Client: Here is the target, a DUF7793 domain-containing protein from a Bacteroidota bacterium: MEIYFENEYVTVGYIKELNAVTQIWKEFKIISLENYQLAFMKSQELQKQKKAETFLPDTRKQGIINPEQRKWLINESFPKAVKIGMKRIVVIADMNVFKRYYLNTLMASINKFKIPFKIFSDEEKAHQWIKKLDKNL

And here is the starting minibinder: MSEERRRRLADAKRKLRDYKRQEKEFKELYEIFLEEDRKPNGGLYSERELRDAKREYDKDMENIRETIRNLKEEIRRLQ

A model of the two together, with the target as the first chain:
Amino acid sequence: MEIYFENEYVTVGYIKELNAVTQIWKEFKIISLENYQLAFMKSQELQKQKKAETFLPDTRKQGIINPEQRKWLINESFPKAVKIGMKRIVVIADMNVFKRYYLNTLMASINKFKIPFKIFSDEEKAHQWIKKLDKNL
Amino acid sequence: MSEERRRRLADAKRKLRDYKRQEKEFKELYEIFLEEDRKPNGGLYSERELRDAKREYDKDMENIRETIRNLKEEIRRLQ
Repeated sequence: MEIYFENEYVTVGYIKELNAVTQIWKEFKIISLENYQLAFMKSQELQKQKKAETFLPDTRKQGIINPEQRKWLINESFPKAVKIGMKRIVVIADMNVFKRYYLNTLMASINKFKIPFKIFSDEEKAHQWIKKLDKNL
Repeated sequence: MSEERRRRLADAKRKLRDYKRQEKEFKELYEIFLEEDRKPNGGLYSERELRDAKREYDKDMENIRETIRNLKEEIRRLQ
């Protein structure tokens, strides 16, 4: 992984063999909306620079998003990422059965452009799925 | 009341409305999840899986409710 940006909240990097921009979220109690937005701005800068088609957020250390984050993702961040060239989302999340249900529902509300998305609890399986998809395209 | 205090009060009230809506919607989503499990052709999850889901749901809901309590206190101080 080529690290592009890192702070106390997140590492943003590029995975060349996947043509993916990854966000690796860290454990923290509180994040301002401004710092949350910064993580996505850096991800989108890198997406544009690398012409990356896959967005790979690792949210295993995160709970549910708050209302300000959700509103901003729906109205601003997600539309911009699609416009820049994001073709798919692969989420790594710590999964219980309700968390999976919640994440699927959340993504349905955010992904108004209906780009493909998939959720894994295992990083290696997420990477293998991305590699398999590229071979079939 | 200063312009800054007025803006902070309005912002806190807006956040309180948003978090109260989140609390309601998150509870409703969990209730729908439980109802789906109880339907014919439901029962897809083990007792352990449902117990783990409830534990994390309760933790997330308490975080939302704590935020609501903090916003109510902030509003009271700013009025």

Where do they meet?

Consultant: Two binder helices and their connecting loop face the target's Gly63 to Glu68 and Asn96 to Thr105 stretches. All structures and binding effects here are computed estimates that only experiments could confirm. Each round's mutations are made in the binder and compared with the baseline, the best design so far.

Client: What does p.Phe26Pro do? Phe26, in the first helix, packs against target Ile64, Phe98 and Tyr102.

Consultant: It is predicted to destabilize the complex greatly. Proline only grazes target Phe98. It probably both empties a hydrophobic contact and strains the helix.

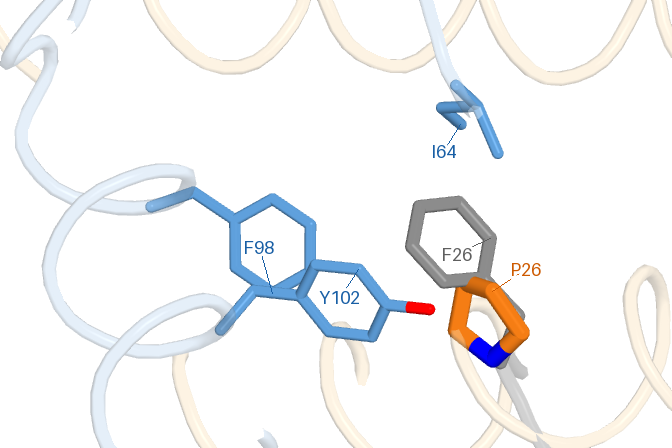
p.Phe26Pro beside target Ile64, Phe98 and Tyr102, with the old side chain gray, the new orange and target residues blue. Dashes in these pictures mark polar contacts in a single prediction; the text counts only contacts that most of the models share.

Client: And p.Tyr30Leu/p.Phe33His? Both first-helix rings touch target Phe98, and Phe33 also meets target Val97 and Tyr101.

Consultant: The binder is far less likely to bind, by the model, and no reliable pose emerges. Losing aromatic packing may be why, though neither mutation can be singled out.

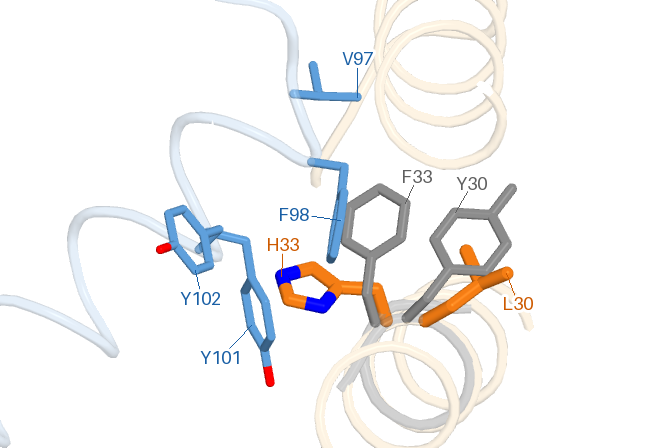
p.Tyr30Leu/p.Phe33His, overlaid on the earlier pose, with target Val97, Phe98, Tyr101 and Tyr102.

Client: In p.Arg14Lys/p.Glu49Asp, first-helix Arg14 starts in a salt bridge with target Glu68, and second-helix Glu49 against target Val97.

Consultant: The modelled interaction is essentially unchanged. Asp49 still touches target Val97, while Lys14 gives up the bridge and nears the target's similarly charged Lys71. The bridge seems dispensable.

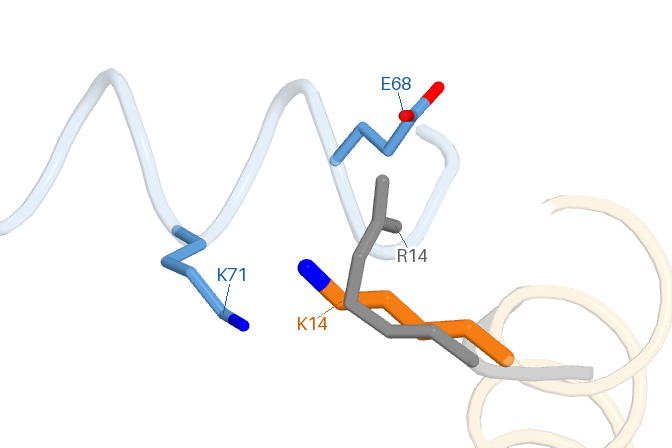
p.Arg14Lys with target Glu68 and Lys71.

Client: What about p.Tyr45Trp, where the loop rests on target Val97?

Consultant: The modelled interaction gets weaker. Tryptophan reaches target Tyr101 too, but the binder shifts, losing its contact between Asp18 and target Pro67, among others. The larger ring may not fit the original arrangement.

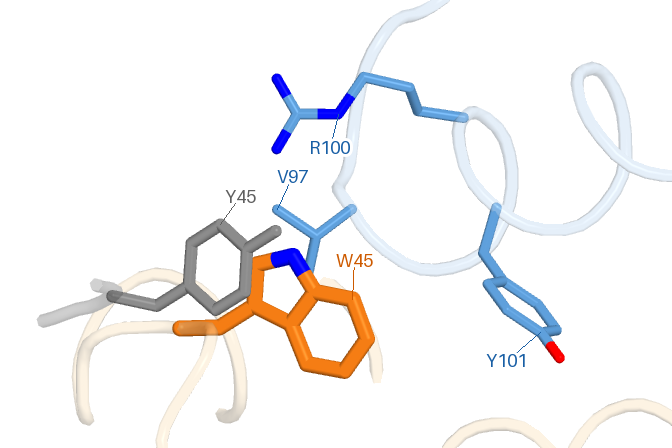
p.Tyr45Trp with target Val97, Arg100 and Tyr101.

Client: Take p.Ile32Met/p.Asp52Thr. First-helix Ile32 brushes target Tyr101, and second-helix Asp52 brushes target Asn96.

Consultant: This pair is predicted to stabilize the complex and becomes the baseline. Both contacts remain faint, and binder Ala53 leaves target Phe98, so the contacts explain neither the gain nor which mutation supplies it.

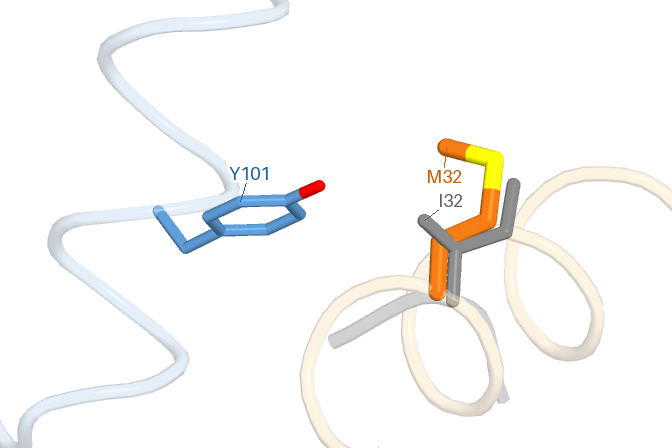
p.Ile32Met with target Tyr101.

Client: How does p.Tyr30Lys fare, replacing the ring against target Phe98?

Consultant: By the model, binding is much less likely, with no dependable pose. A flexible, charged chain is presumably a poor partner for that hydrophobic ring.

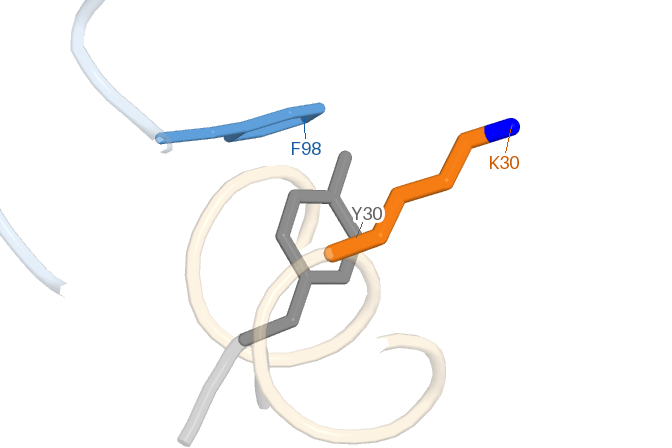
p.Tyr30Lys with target Phe98.

Client: And p.Tyr30His, at that same contact?

Consultant: The modelled interaction gets far weaker. Histidine still packs on target Phe98, so contact alone is insufficient. Tyrosine's larger, less polar ring probably matters.

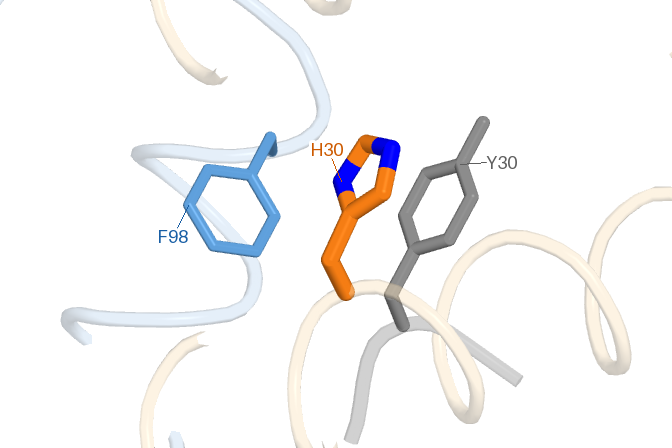
p.Tyr30His with target Phe98.

Client: First-helix Tyr19 lies against target Asn66 and Pro67. What happens with p.Tyr19Gly?

Consultant: A large destabilization of the complex is predicted. Glycine makes no lasting contact, and binder Ile64 parts from the target's own Ile64. Lost packing and a floppier helix could both contribute.

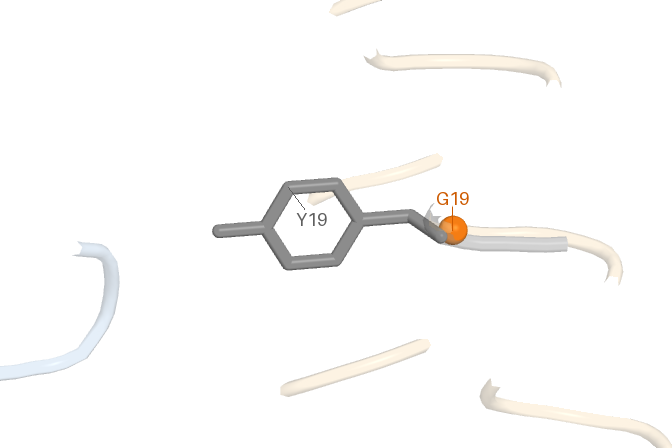
p.Tyr19Gly, with the old binder overlaid on the new pose.

Client: What of p.Asp60Gln? Second-helix Asp60 only skims target Ile64.

Consultant: The modelled interaction gets stronger, making this the baseline. Gln60 packs against target Gly63 and Ile64. Binder Thr52 gains a backbone hydrogen bond to target Asn96 and Ala53 returns to target Phe98, though Phe26 leaves target Tyr102. A longer, uncharged side chain probably suits this nonpolar loop surface.

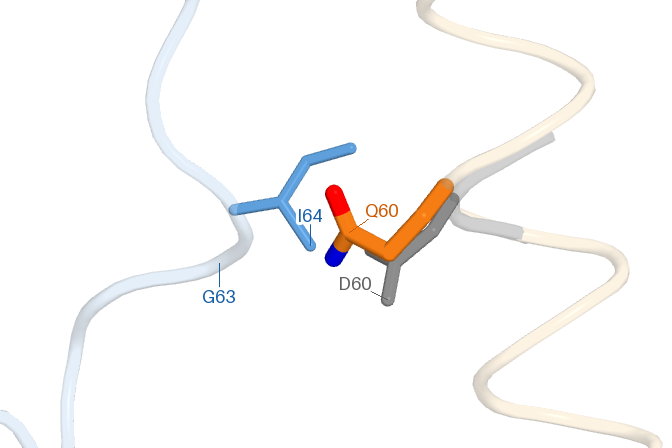
p.Asp60Gln with target Gly63 and Ile64.

Client: Consider p.Met32Asp/p.Glu56Asp. Met32 grazes target Tyr101, and second-helix Glu56 packs on target Asn96.

Consultant: Together they are predicted to destabilize the complex severely. Those contacts persist, but Thr52 loses its hydrogen bond and Gln60 leaves target Gly63. Aspartate's poor fit in helices may contribute at either position.

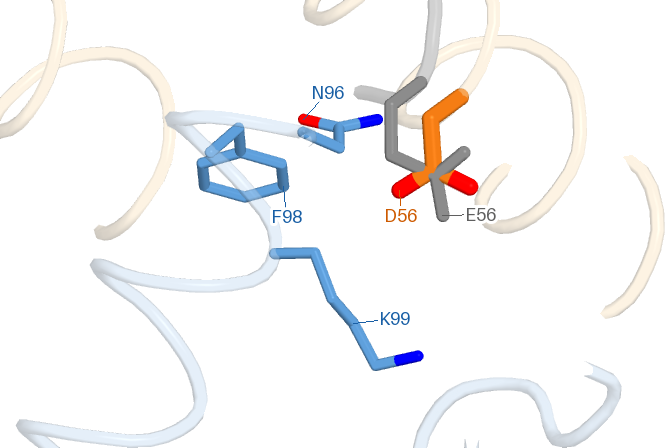
p.Glu56Asp with target Asn96, Phe98 and Lys99.

Client: And p.Gln22Phe/p.Phe26Trp? First-helix Gln22 hydrogen-bonds to the target's Ile65 backbone and touches its Pro67, while Phe26 contacts target Ile64 and Phe98.

Consultant: This variant is far less likely to bind, by the model. Phe22 spreads along target Ile64 to Pro67 and Trp26 adds target Tyr102, but the hydrogen bond disappears, and binder Asp18 and Tyr19 leave target Pro67. Extra bulk apparently cannot replace the original fit.

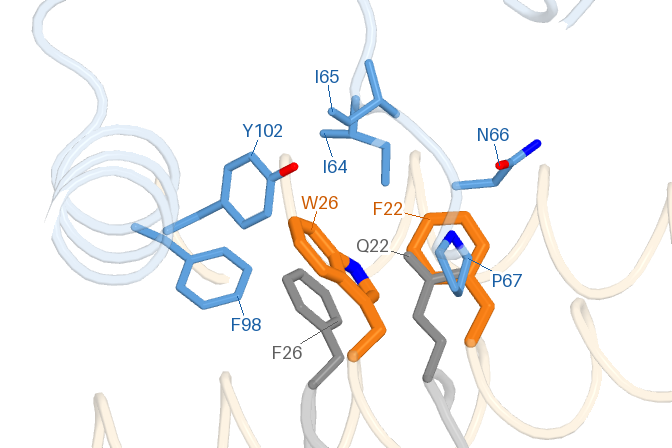
p.Gln22Phe/p.Phe26Trp with target Ile64, Ile65, Asn66, Pro67, Phe98 and Tyr102.

Client: In p.Tyr45Val/p.Ile64Tyr, Tyr45 starts against target Val97, and the binder's second-helix Ile64 against target Ile64.

Consultant: The modelled interaction weakens sharply. Val45 keeps its partner, but Tyr64 meets target Ile30 instead, and the binder moves, pulling Tyr19 off target Asn66 and Pro67. Either size change could be responsible.

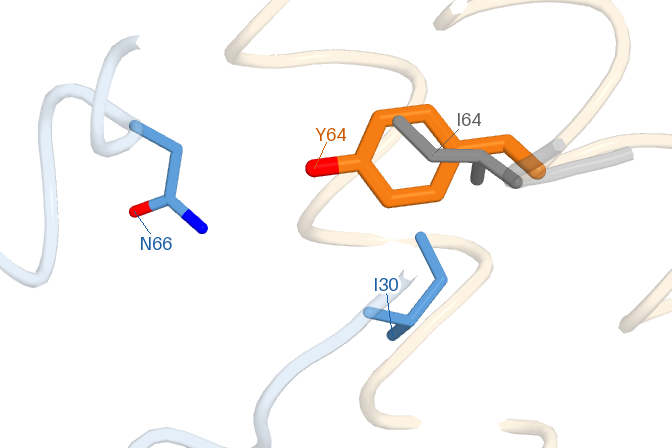
p.Ile64Tyr with target Ile30 and Asn66, the old binder overlaid on the new pose.

Client: What about p.Met32Thr/p.Glu36Asp? Met32 skims target Tyr101, and first-helix Glu36 packs against it.

Consultant: Predicted stability stays about level, so the baseline stands. Thr32 still skims that ring, and Asp36 hydrogen-bonds to it. This edge seems to tolerate some variation.

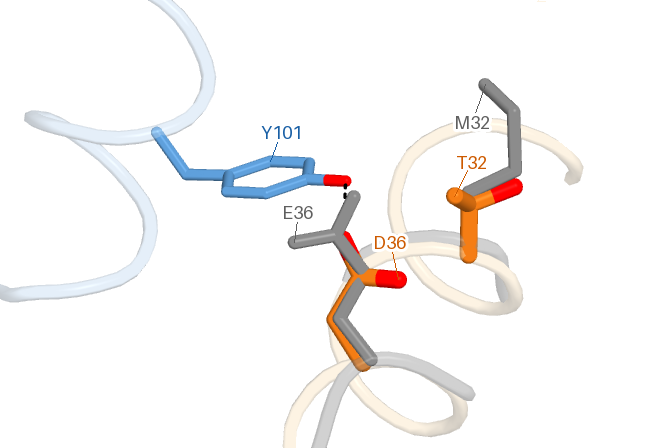
p.Met32Thr/p.Glu36Asp with target Tyr101.

Client: Then p.Phe33Tyr/p.Gln60Asn? Phe33 contacts target Val97, Phe98 and Tyr101, and Gln60 contacts target Gly63 and Ile64.

Consultant: The model makes binding much less likely. Tyr33 loses target Tyr101, and Asn60 loses target Gly63. The added hydroxyl, the shorter reach or both may be at fault.

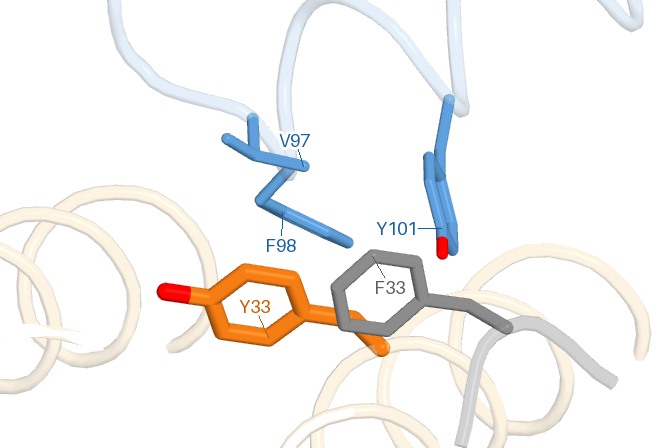
p.Phe33Tyr with target Val97, Phe98 and Tyr101.

Client: How about p.Leu29Glu/p.Glu36Arg? First-helix Leu29 nestles among target Phe98, Tyr101, Tyr102 and Thr105, with Glu36 on target Tyr101.

Consultant: The complex is predicted to be greatly destabilized. Arg36 keeps its contact, but Glu29 retains only target Tyr102. Putting charge in that hydrophobic patch is a plausible cause, though it is not tested alone.

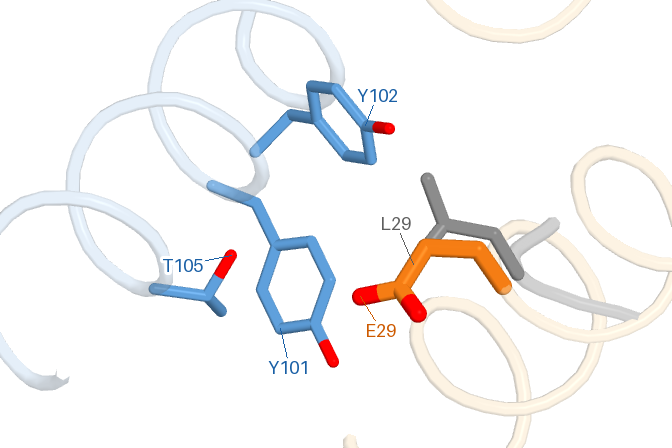
p.Leu29Glu with target Tyr101, Tyr102 and Thr105, the old binder overlaid on the new pose.

Client: What does p.Glu56Asp do by itself, where Glu56 meets target Asn96?

Consultant: The modelled interaction gets weaker, though less so than when paired with p.Met32Asp. Asp56 adds a hydrogen bond to target Asn96, but Thr52 loses its own and Gln60 leaves target Ile64. The shorter chain may unsettle its neighbors.

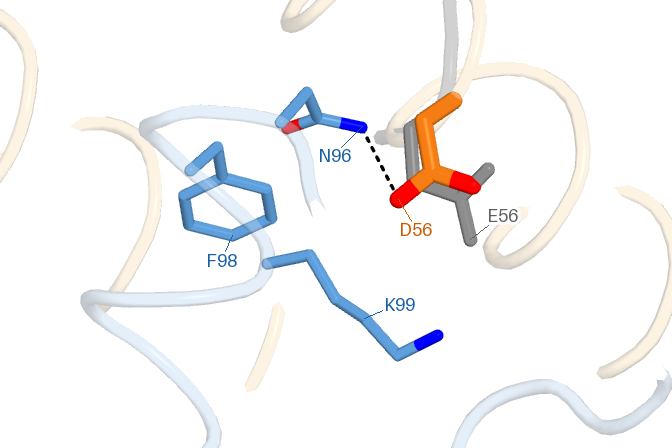
p.Glu56Asp with target Asn96, Phe98 and Lys99.

Client: And p.Lys15Met/p.Lys20Leu, in the first helix? Lys15 brushes target Glu68, and Lys20 has no regular partner.

Consultant: Binding becomes far less likely, by the model. Neither replacement holds a target contact. Binder Asp18 and Tyr19 leave target Pro67, and Asp18 nears the target's negative Glu68. Removing positive charge may upset this region, but the cause is uncertain.

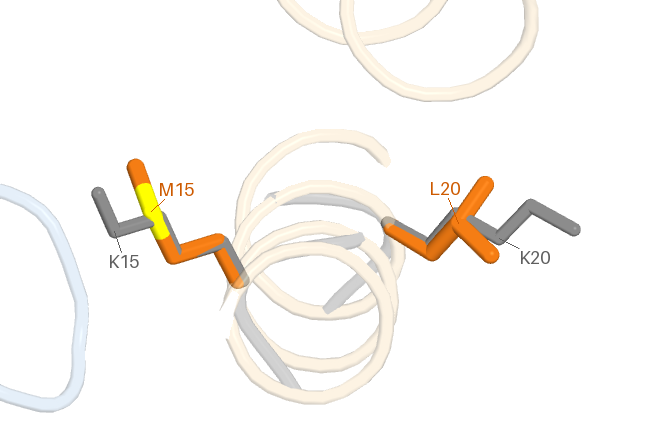
p.Lys15Met/p.Lys20Leu, with the old binder overlaid on the new pose.

Client: Which design comes out best?

Consultant: The one carrying p.Ile32Met/p.Asp52Thr/p.Asp60Gln. It has a confidently modelled interface and is far more likely to bind than the start, by the model. Its sequence is: MSEERRRRLADAKRKLRDYKRQEKEFKELYEMFLEEDRKPNGGLYSERELRTAKREYDKQMENIRETIRNLKEEIRRLQ

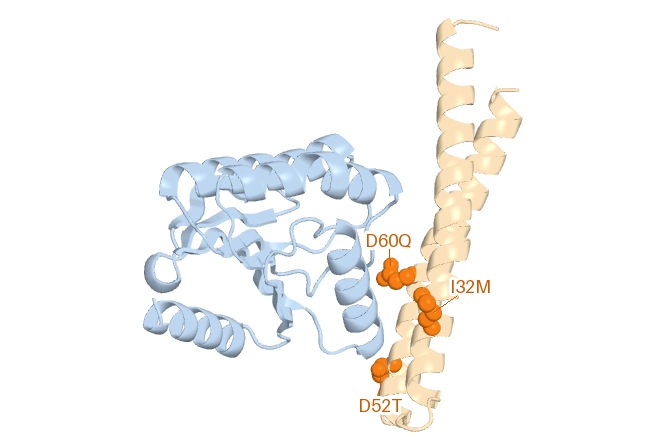
The final complex, target pale blue and binder pale orange, with side chains that differ from the start as orange spheres.

Client: So what does this target want?

Consultant: The predictions favor hydrophobic and aromatic side chains around target Phe98 and its neighbors, supplied by binder Phe26, Leu29, Tyr30 and Phe33, with Tyr45 on target Val97. Along target Gly63 to Pro67, they favor Tyr19's ring, Gln22's hydrogen bond to the backbone, a long neutral Gln60 and a compact hydrophobic binder Ile64. Near target Asn96, they favor Thr52 and the longer Glu56. Support is firmest for binder positions 19, 26, 30, 45, 56 and 60, each changed alone.

They argue against proline or glycine at helical contacts, charged or more polar residues in the hydrophobic patch, bulk that displaces the binder, and removing Lys15 and Lys20 together. An added contact or hydrogen bond need not help when established ones are lost.